# Nanobody substitutions against a Nitrospinaceae glycosyltransferase

Target, a glycosyltransferase from Nitrospinaceae: MSRTNPKAIIIFARNPVPGEVKTRLQSKWDADTVCRIYEAFLEDARLQLMELENVDCFVSIHSSQGADYFDRFKSCGFNVVEQEGVDLGQRMHQAFAKRFSEGYENVVIIGSDSPTLPIEYLRTALESRSDLVLGPSTDGGYYLIGMSGNVTDVFEGVDWGTDRVLFSTLEKVKECGASLTLLPPWYDVDTPQDLLFLETHLGLMEHAGLKGGKTTKSVIEKLNL

Starting nanobody binder, numbered sequentially along the chain: QVQLQESGGGLVQPGGSLRLSCAASGSISGRKAVGWYRQAPGKQREPVAISYSSGSTEYAEPVKGRFTISRDNAQNKVYLQMNSLKPEDTAVYYCWLGFRVFDEDSWGQGTQVTVSS

Backbone model:
């Protein structure tokens, strides 16, 4: 695929298969219901990214075997690609390196678990001139990482499942001397309690006239939270 | 990448007990969520018990009061004590660790538990 715009944004996603996505929610809801919730997150992310200007959109799939779900992304002009690497750090590094080799000036990776994420955070990340952009998540990781110009490798040696992800990243930023744009903290939705918060937050957003999360709101309204 | 190895599965009569163990190749002390999932023949994989770093636990409804999850942070192990076992508990049981970035996770290879009358 040839590059059309100077900037790239990449959603890291999983193939939405019941029993293989958002499985912590399965303590309360069956696997088919949980899968529909995840599909709603993906749909809202797709719609949000389609509002961005001057950016090529990618969805990078982990465990993509047998996946036709992302044809809906492809039909909207998204580049559908597969994550490559033995761990999350290598997969992110490869994603940045590949996009920079294709001539992109700014590259942003986001997760698929923050359906309320303000679009302005994405715009700020895509417009940053810093070596690195971070969107810290409230659970001690990050929901967004972006780079400009070239890869700033902050991934080696990070233990992705710990409360030291941001600390380890900070240490590597200092070692590199990299400039940093820091976005506001935001929450990911992983647990049943997170889903309860999400329902209320979406209701407040609608009352306030804010856009986003409409597919997610429709799906979770049918649940008896 | 943290590797997980389960042990302690086997054949047991209804009403019996088993203790599953999961050895992690790396630290579990700072992990937000560790746990056990299971997959019965012809069914989807489902959570059984999850231990959060906050100290809270969650159990699937069918196992509440019968199963207990625990962790040994010093030895990097996660346990599942299964009491009052029923034929419906027959499944492959998987150790699981959740990641803090982009909802990644790690799975063990699984250990078979068979409860037969």
């Amino acid at each position: 695929m040839s590059r059309t715009n100077p900037k790239a944004i990449i959603i890291f996603a999983r193939n939405p298969v019941p029993g293989e996505v958002k499985t912590r929610l399965q303590s309360k809801w069956d696997a088919d219901t949980v899968c529909r919730i995840y599909e709603a997150f993906l749909e809202d992310a797709r719609l949000q990214l389609m509002e961005l200007e001057n950016v090529d959109c990618f969805v990078s799939i982990h465990s993509s075997q047998g996946a036709d779900y992302f044809d809906r992304f492809k039909s909207c002009g998204f580049n559908v690609v597969e994550q490559e690497g033995v761990d999350l750090g290598q997969r992110m590094h490869q994603a940045f390196a590949k996009r920079f080799s294709e001539g992109y000036e700014n590259v942003v990776i986001i997760g698929s678990d923050s359906p309320t994420l303000p679009i302005e955070y994405l715009r700020t990340a895509l417009e940053s001139r810093s070596d690195l952009v971070l969107g810290p998540s409230t659970d001690g990781g990050y929901y967004l990482i972006g780079m400009s110009g070239n890869v700033t490798d902050v991934f080696e040696g990070v233990d992705w499942g710990t409360d030291r992800v941001l600390f380890s990243t900070l240490e590597k930023v200092k070692e590199c001397g990299a400039s940093l744009t820091l976005l506001p903290p935001w929450y990911d939705v992983d647990t049943p309690q997170d889903l309860l918060f999400l329902e209320t937050h979406l209701g407040l957003m609608e009352h306030a006239g804010l856009k986003g999360g409409k597919t997610t709101k429709s799906v979770i309204e049918k649940l008896n939270l | 990448q943290v590797q997980l190895q389960e042990s302690g599965g086997g054949l047991v009569q209804p009403g019996g007990s088993l203790r599953l163990s999961c050895a992690a190749s790396g630290s579990i002390s700072g992990r937000k969520a560790v746990g056990w999932y299971r997959q019965a023949p012809g069914k989807q994989r489902e959570p059984v018990a999850i231990s959060y770093s906050s100290g809270s636990t969650e159990y699937a409804e069918p196992v509440k009061g019968r199963f207990t999850i625990s962790r040994d942070n010093a030895q990097n192990k996660v346990y599942l004590q299964m009491n009052s076992l029923k034929p419906e508990d027959t499944a492959v049981y998987y150790c699981w660790l959740g990641f803090r970035v982009f909802d990644e996770d790690s799975w063990g290879q699984g250990t078979q538990v068979t409860v037969s009358s």

All structures and outcomes here are computed, not measured by experiment.

## Trial 1

Would the starting design, our first incumbent, bind better or worse after Y52N + E58N + F102L? In CDR2, Y52 rests on target T191 and E58 grazes target S27 and P192. CDR3's F102 nestles among target F12, M92, I109, I110, G111, Y142 and Y143.

Result: Far worse, by prediction, with no reliable pose. Leucine may underfill this hydrophobic pocket, though the other substitutions could contribute.

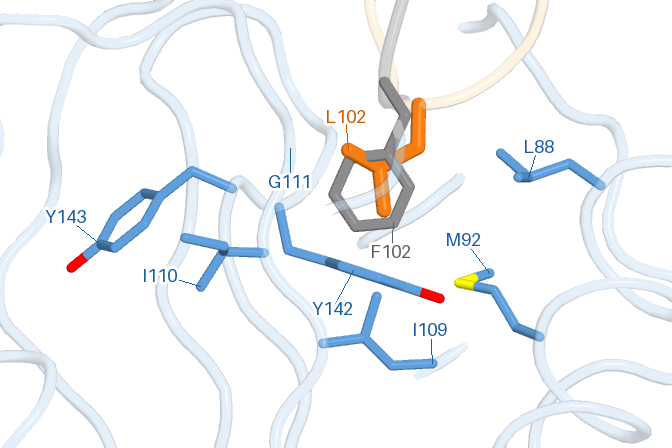
F102L near target M92, I109 and Y143, with the old side chain gray, the new one orange and target residues blue. Dashes in these pictures mark polar contacts in a single prediction; a bond that most other predictions lack is treated as absent in the text.

## Trial 2

Does V101P enhance binding? CDR3's V101 lies against target L88, Y142, W160 and V165.

Result: No, predicted binding falls sharply, and no dependable pose emerges. Proline restricts the backbone and may not reproduce valine's fit in this hydrophobic patch.

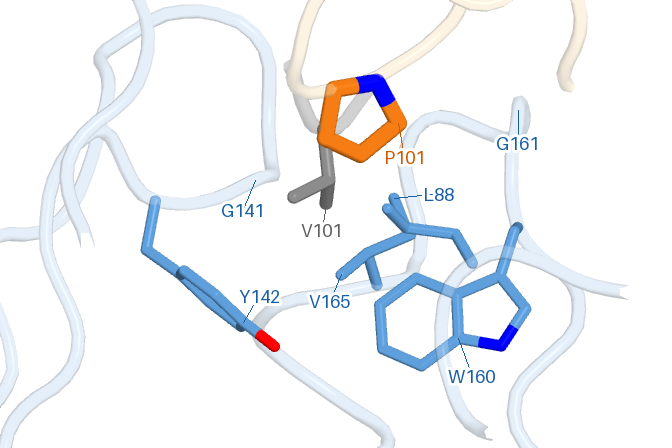
V101P beside target L88, Y142 and W160.

## Trial 3

Is binding increased, decreased or unchanged by K32R + E58S + F102D? CDR1's K32 forms a salt bridge with target D139, E58 skims the surface, and F102 occupies the pocket.

Result: Greatly decreased in the model, which cannot place the binder confidently. Burying a carboxylate among nonpolar residues is a likely cause, but is not tested alone.

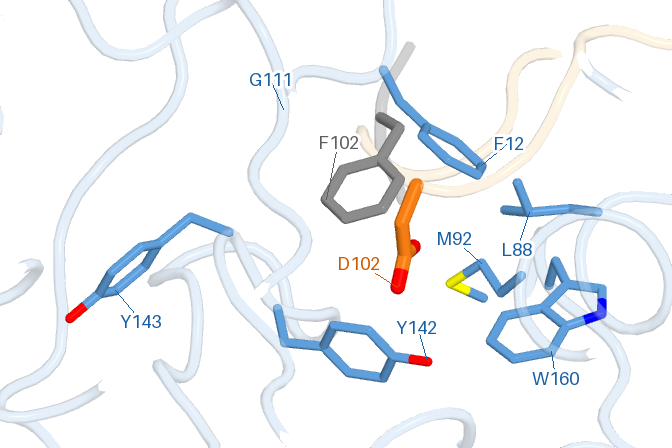
F102D overlaid on the incumbent's pose, near target F12, M92 and Y143.

## Trial 4

What would you expect from Y52R + D103Y + D105E? Y52 touches target T191. In CDR3, D103 pairs with target K22 and R24, close to the acidic D113 and D190, while D105 pairs with target R14.

Result: Expect weaker binding. Y103 lies against target V21 and K22 and hydrogen-bonds with K22, T23 and D113, but the salt bridges from positions 103 and 105 vanish. R52 also brings positive charge near target R24. Poorer charge matching plausibly explains the loss.

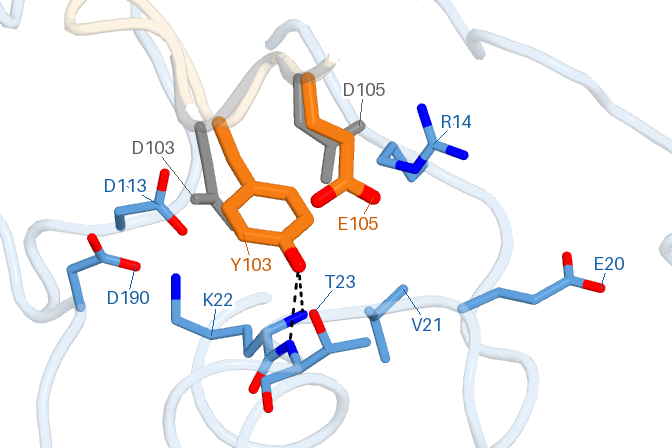
D103Y + D105E near target R14, K22 and T23.

## Trial 5

True or false: E104D changes binding very little? CDR3's E104 leans on target L88 and forms a salt bridge with target R91.

Result: False; predicted binding deteriorates. D104 pairs with target R14 and R91 but leaves L88. The shorter side chain may give up useful packing in this setting.

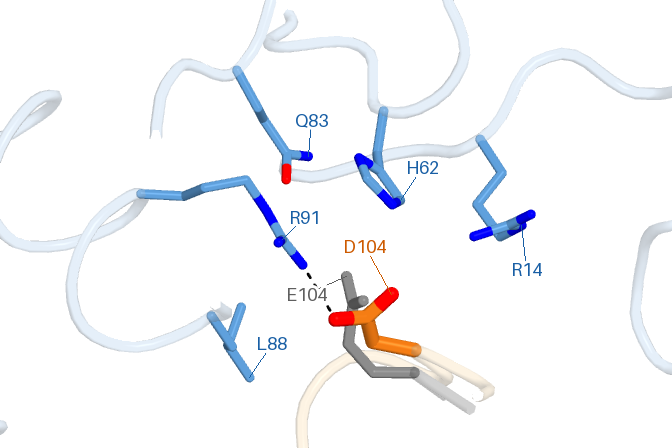
E104D with target R14, L88 and R91.

## Trial 6

Would binding be better or worse after R31V? CDR1's R31 forms a salt bridge with target D159 and touches target G161.

Result: Much better, by prediction, and this becomes the incumbent. V31 loses the bridge but stays against G161, to which binder K32 and R100 gain hydrogen bonds. A compact side chain may let both binder loops settle against the target backbone, outweighing the lost charge pair.

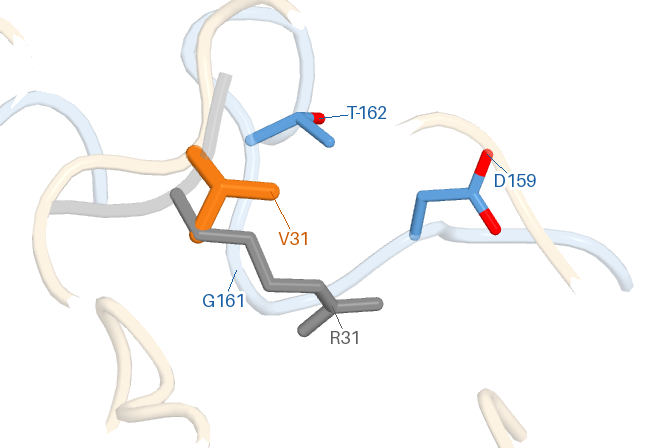
R31V beside target D159, G161 and T162.

## Trial 7

Does R100Y enhance binding? CDR3's R100 lies along the target loops at D139–G140 and G161–D163. Its side chain hydrogen-bonds to the backbone of target D139, G161 and T162, and its own backbone to that of W160.

Result: No, predicted binding is essentially unaltered, and the incumbent stays. Y100 keeps the packing and the W160 bond but loses the side-chain hydrogen bonds. Covering this surface may matter more than carrying a charge.

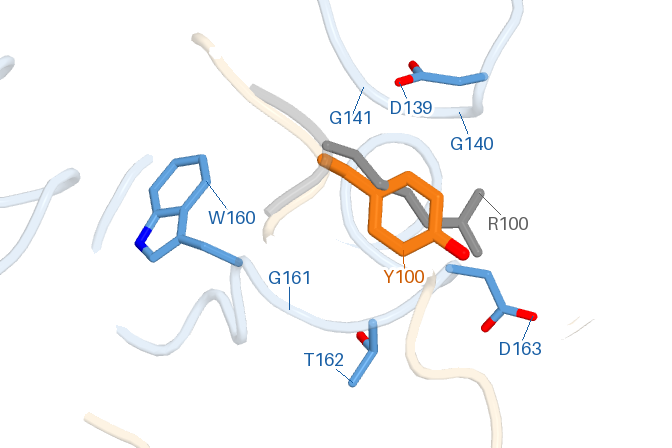
R100Y near target D139, W160 and T162.

## Trial 8

Is binding increased, decreased or unchanged by K32H + Y52H + E58I? K32 pairs with target D139 and bonds backbone to backbone with G161. Y52 brushes target R24 and T191, and E58 now hydrogen-bonds to target S27.

Result: Decreased, in the model. Both histidines hydrogen-bond to target R24, but the D139 bridge and those G161 and S27 bonds disappear. Mostly neutral histidine and nonpolar isoleucine probably replace the charged residues poorly, though their shares cannot be separated.

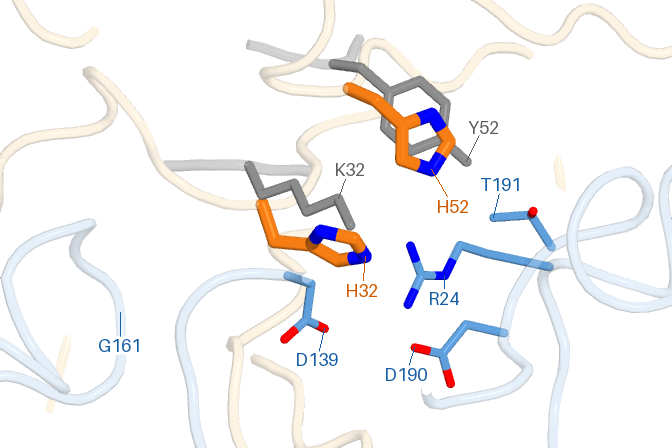
K32H + Y52H near target R24, D139 and T191.

## Trial 9

What would you expect from V101L? In the incumbent, V101 fits against target L88, Y142 and W160.

Result: Expect much weaker binding, with no trustworthy pose. Leucine is hydrophobic too, but longer and differently branched. Together with the proline result, this suggests a site that selects for valine's shape.

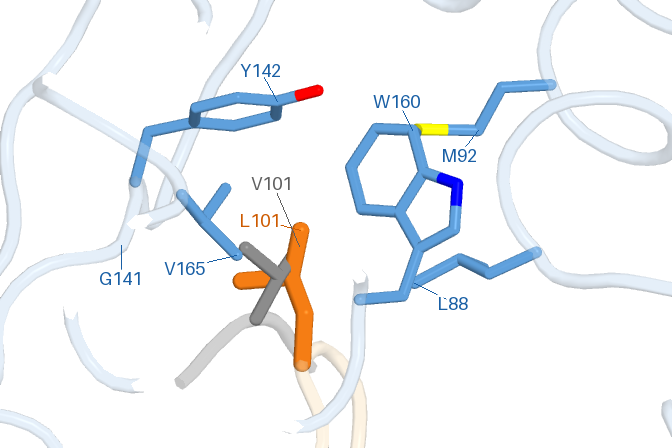
V101L among target L88, Y142 and W160.

## Trial 10

True or false: A33I + E58D + F102I changes binding very little? CDR1's A33 grazes target R24, E58 bonds to target S27, and F102 fills the pocket around target F12 and M92.

Result: False; predicted binding deteriorates severely and the pose is uncertain. Isoleucine may be a poor substitute for a flat aromatic ring, although added bulk at position 33 could also interfere.

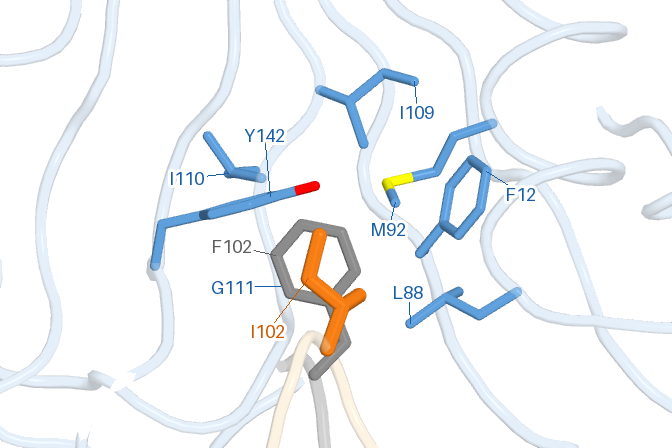
F102I among target F12, M92 and I109.

## Trial 11

Would binding be better or worse after Y52F? Y52 makes only light contact with target R24 and T191.

Result: Far worse, according to the prediction. F52 rests on T191, while binder I50 loses its packing on target R24 and binder R100 its packing on target D139. These shifts do not clearly explain why removing one hydroxyl costs so much.

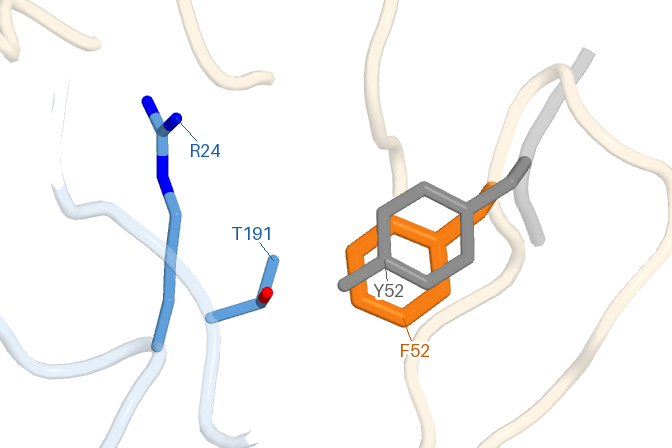
Y52F beside target R24 and T191.

## Trial 12

Does S29R + G30E + I50F enhance binding? In CDR1, S29 brushes target T162 and G30 bonds backbone to backbone with target D163. CDR2's I50 sits against target R24.

Result: No, predicted binding drops steeply. R29 finds no stable partner, and F50 still touches R24. E30 keeps the backbone bond and pairs with target R164, but sits near the like-charged D163. Binder K32 and R100 lose their backbone bonds to target G161 and W160, so disturbed loop packing may contribute.

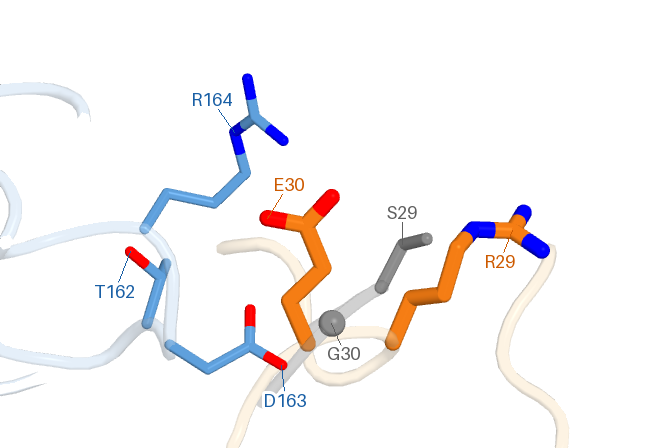
S29R + G30E near target T162, D163 and R164.

## Trial 13

Is binding increased, decreased or unchanged by Y52Q? CDR2's Y52 just reaches target R24 and T191.

Result: About unchanged in the model, so the incumbent stays. Q52 brushes the same residues, suggesting that a ring is dispensable. The backbone bonds to target G161 and W160 vanish here too, so their loss alone is unlikely to explain the previous trial.

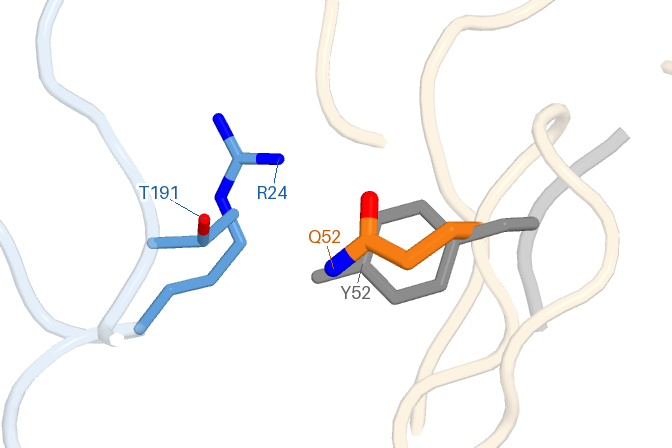
Y52Q beside target R24 and T191.

## Trial 14

What would you expect from D103E? D103 bridges target K22 and R24, with the target's acidic D113 and D190 nearby.

Result: Expect weaker binding. E103 keeps the K22 bridge, loses the one to R24 and presses against D113. The extra methylene probably misplaces the charge in this closely spaced mix of acids and bases.

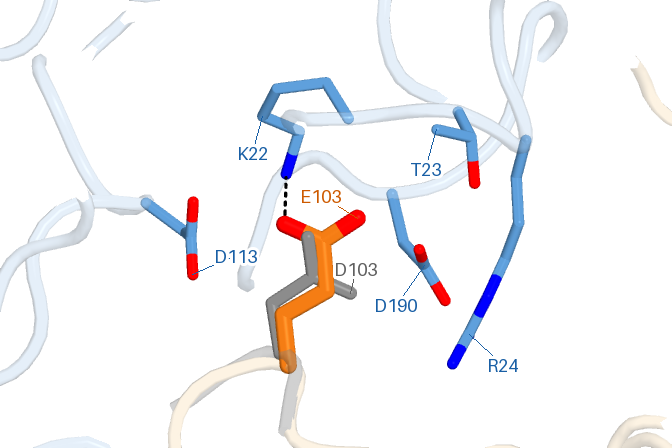
D103E among target K22, R24, D113 and D190.

## Trial 15

True or false: S27A + I50L + F102N changes binding very little? The binder's S27, in CDR1, grazes target T162, I50 touches target R24, and F102 sits in the hydrophobic pocket.

Result: False; predicted binding deteriorates sharply, leaving no credible pose. A small polar amide probably suits the pocket badly, although again position 102 does not change alone.

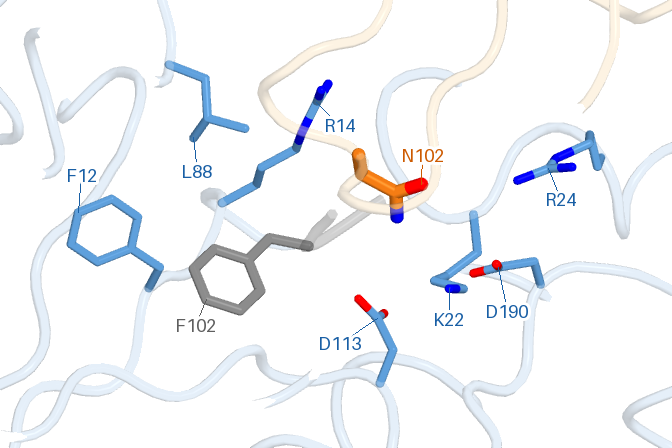
F102N overlaid on the incumbent's pose, near target F12 and L88.

## Trial 16

Would binding be better or worse after E58D + F99Y + E104D? E58 bonds to target S27, and CDR3's F99 lies against target L88 and W160. E104 touches L88 and now pairs with both target R14 and R91.

Result: Better, by prediction, and all three substitutions enter the incumbent. Each keeps its predecessor's contacts, and binder V101 gains contact with target G141. Unlike in trial 5, D104 retains L88, so its effect may depend on its surroundings. No single substitution can be credited.

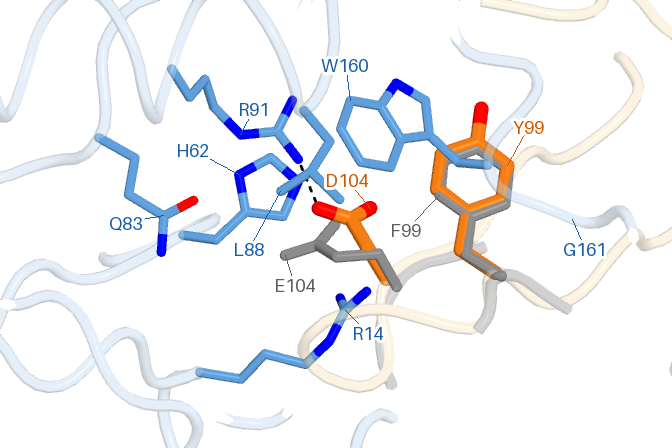
F99Y + E104D near target R14, L88, R91 and W160.

## Trial 17

Does D105E enhance binding? CDR3's D105 forms a salt bridge with target R14.

Result: Yes, it enhances predicted binding and is kept. E105 holds the same bridge, which it lacked alongside the other substitutions of trial 4. Longer reach may improve the geometry, but the contacts themselves do not explain the gain.

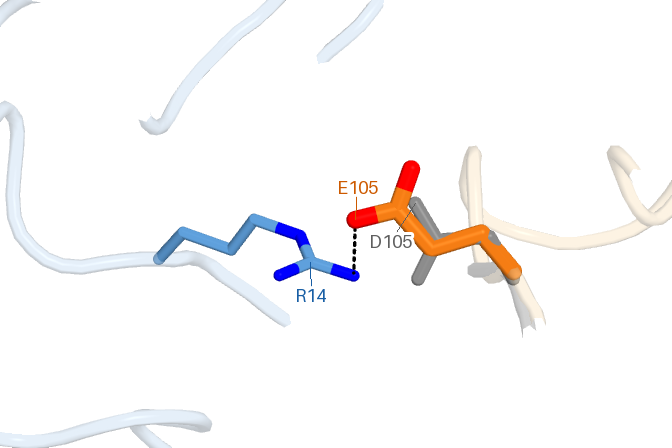
D105E beside target R14.

## What this target wants from a binder

The best design carries R31V + E58D + F99Y + E104D + D105E. It has a confidently modelled interface and is predicted to bind far better than the start.

Final sequence: QVQLQESGGGLVQPGGSLRLSCAASGSISGVKAVGWYRQAPGKQREPVAISYSSGSTDYAEPVKGRFTISRDNAQNKVYLQMNSLKPEDTAVYYCWLGYRVFDDESWGQGTQVTVSS

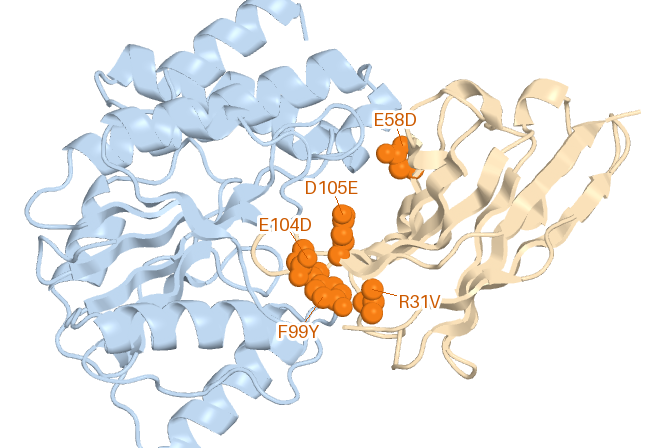
The final complex, with the target pale blue, the binder pale orange and side chains that differ from the start as orange spheres.

The predictions favor a hydrophobic anchor in CDR3: valine at 101 against target L88, Y142 and W160, and phenylalanine at 102 in the pocket by target F12 and M92. Every replacement at either position comes with a large predicted loss, although those at 102 always have company. Beside them, an aromatic residue at 99 touches target W160, and arginine or tyrosine serves at 100.

Next to the anchor, the predictions favor acids of the right length: aspartate at 103 for target K22 and R24, an acid at 104 for target R14 and R91, and glutamate at 105 for R14. Elsewhere they favor compact valine at 31 against target G161. The best design also has lysine at 32 for target D139, and aspartate at 58 bonding to target S27. Position 52 accepts tyrosine or glutamine.

The models argue against reshaping the anchor, lengthening or neutralizing D103, and putting phenylalanine at 52. They also caution against assuming that a similar side chain is harmless or that every salt bridge is worth keeping.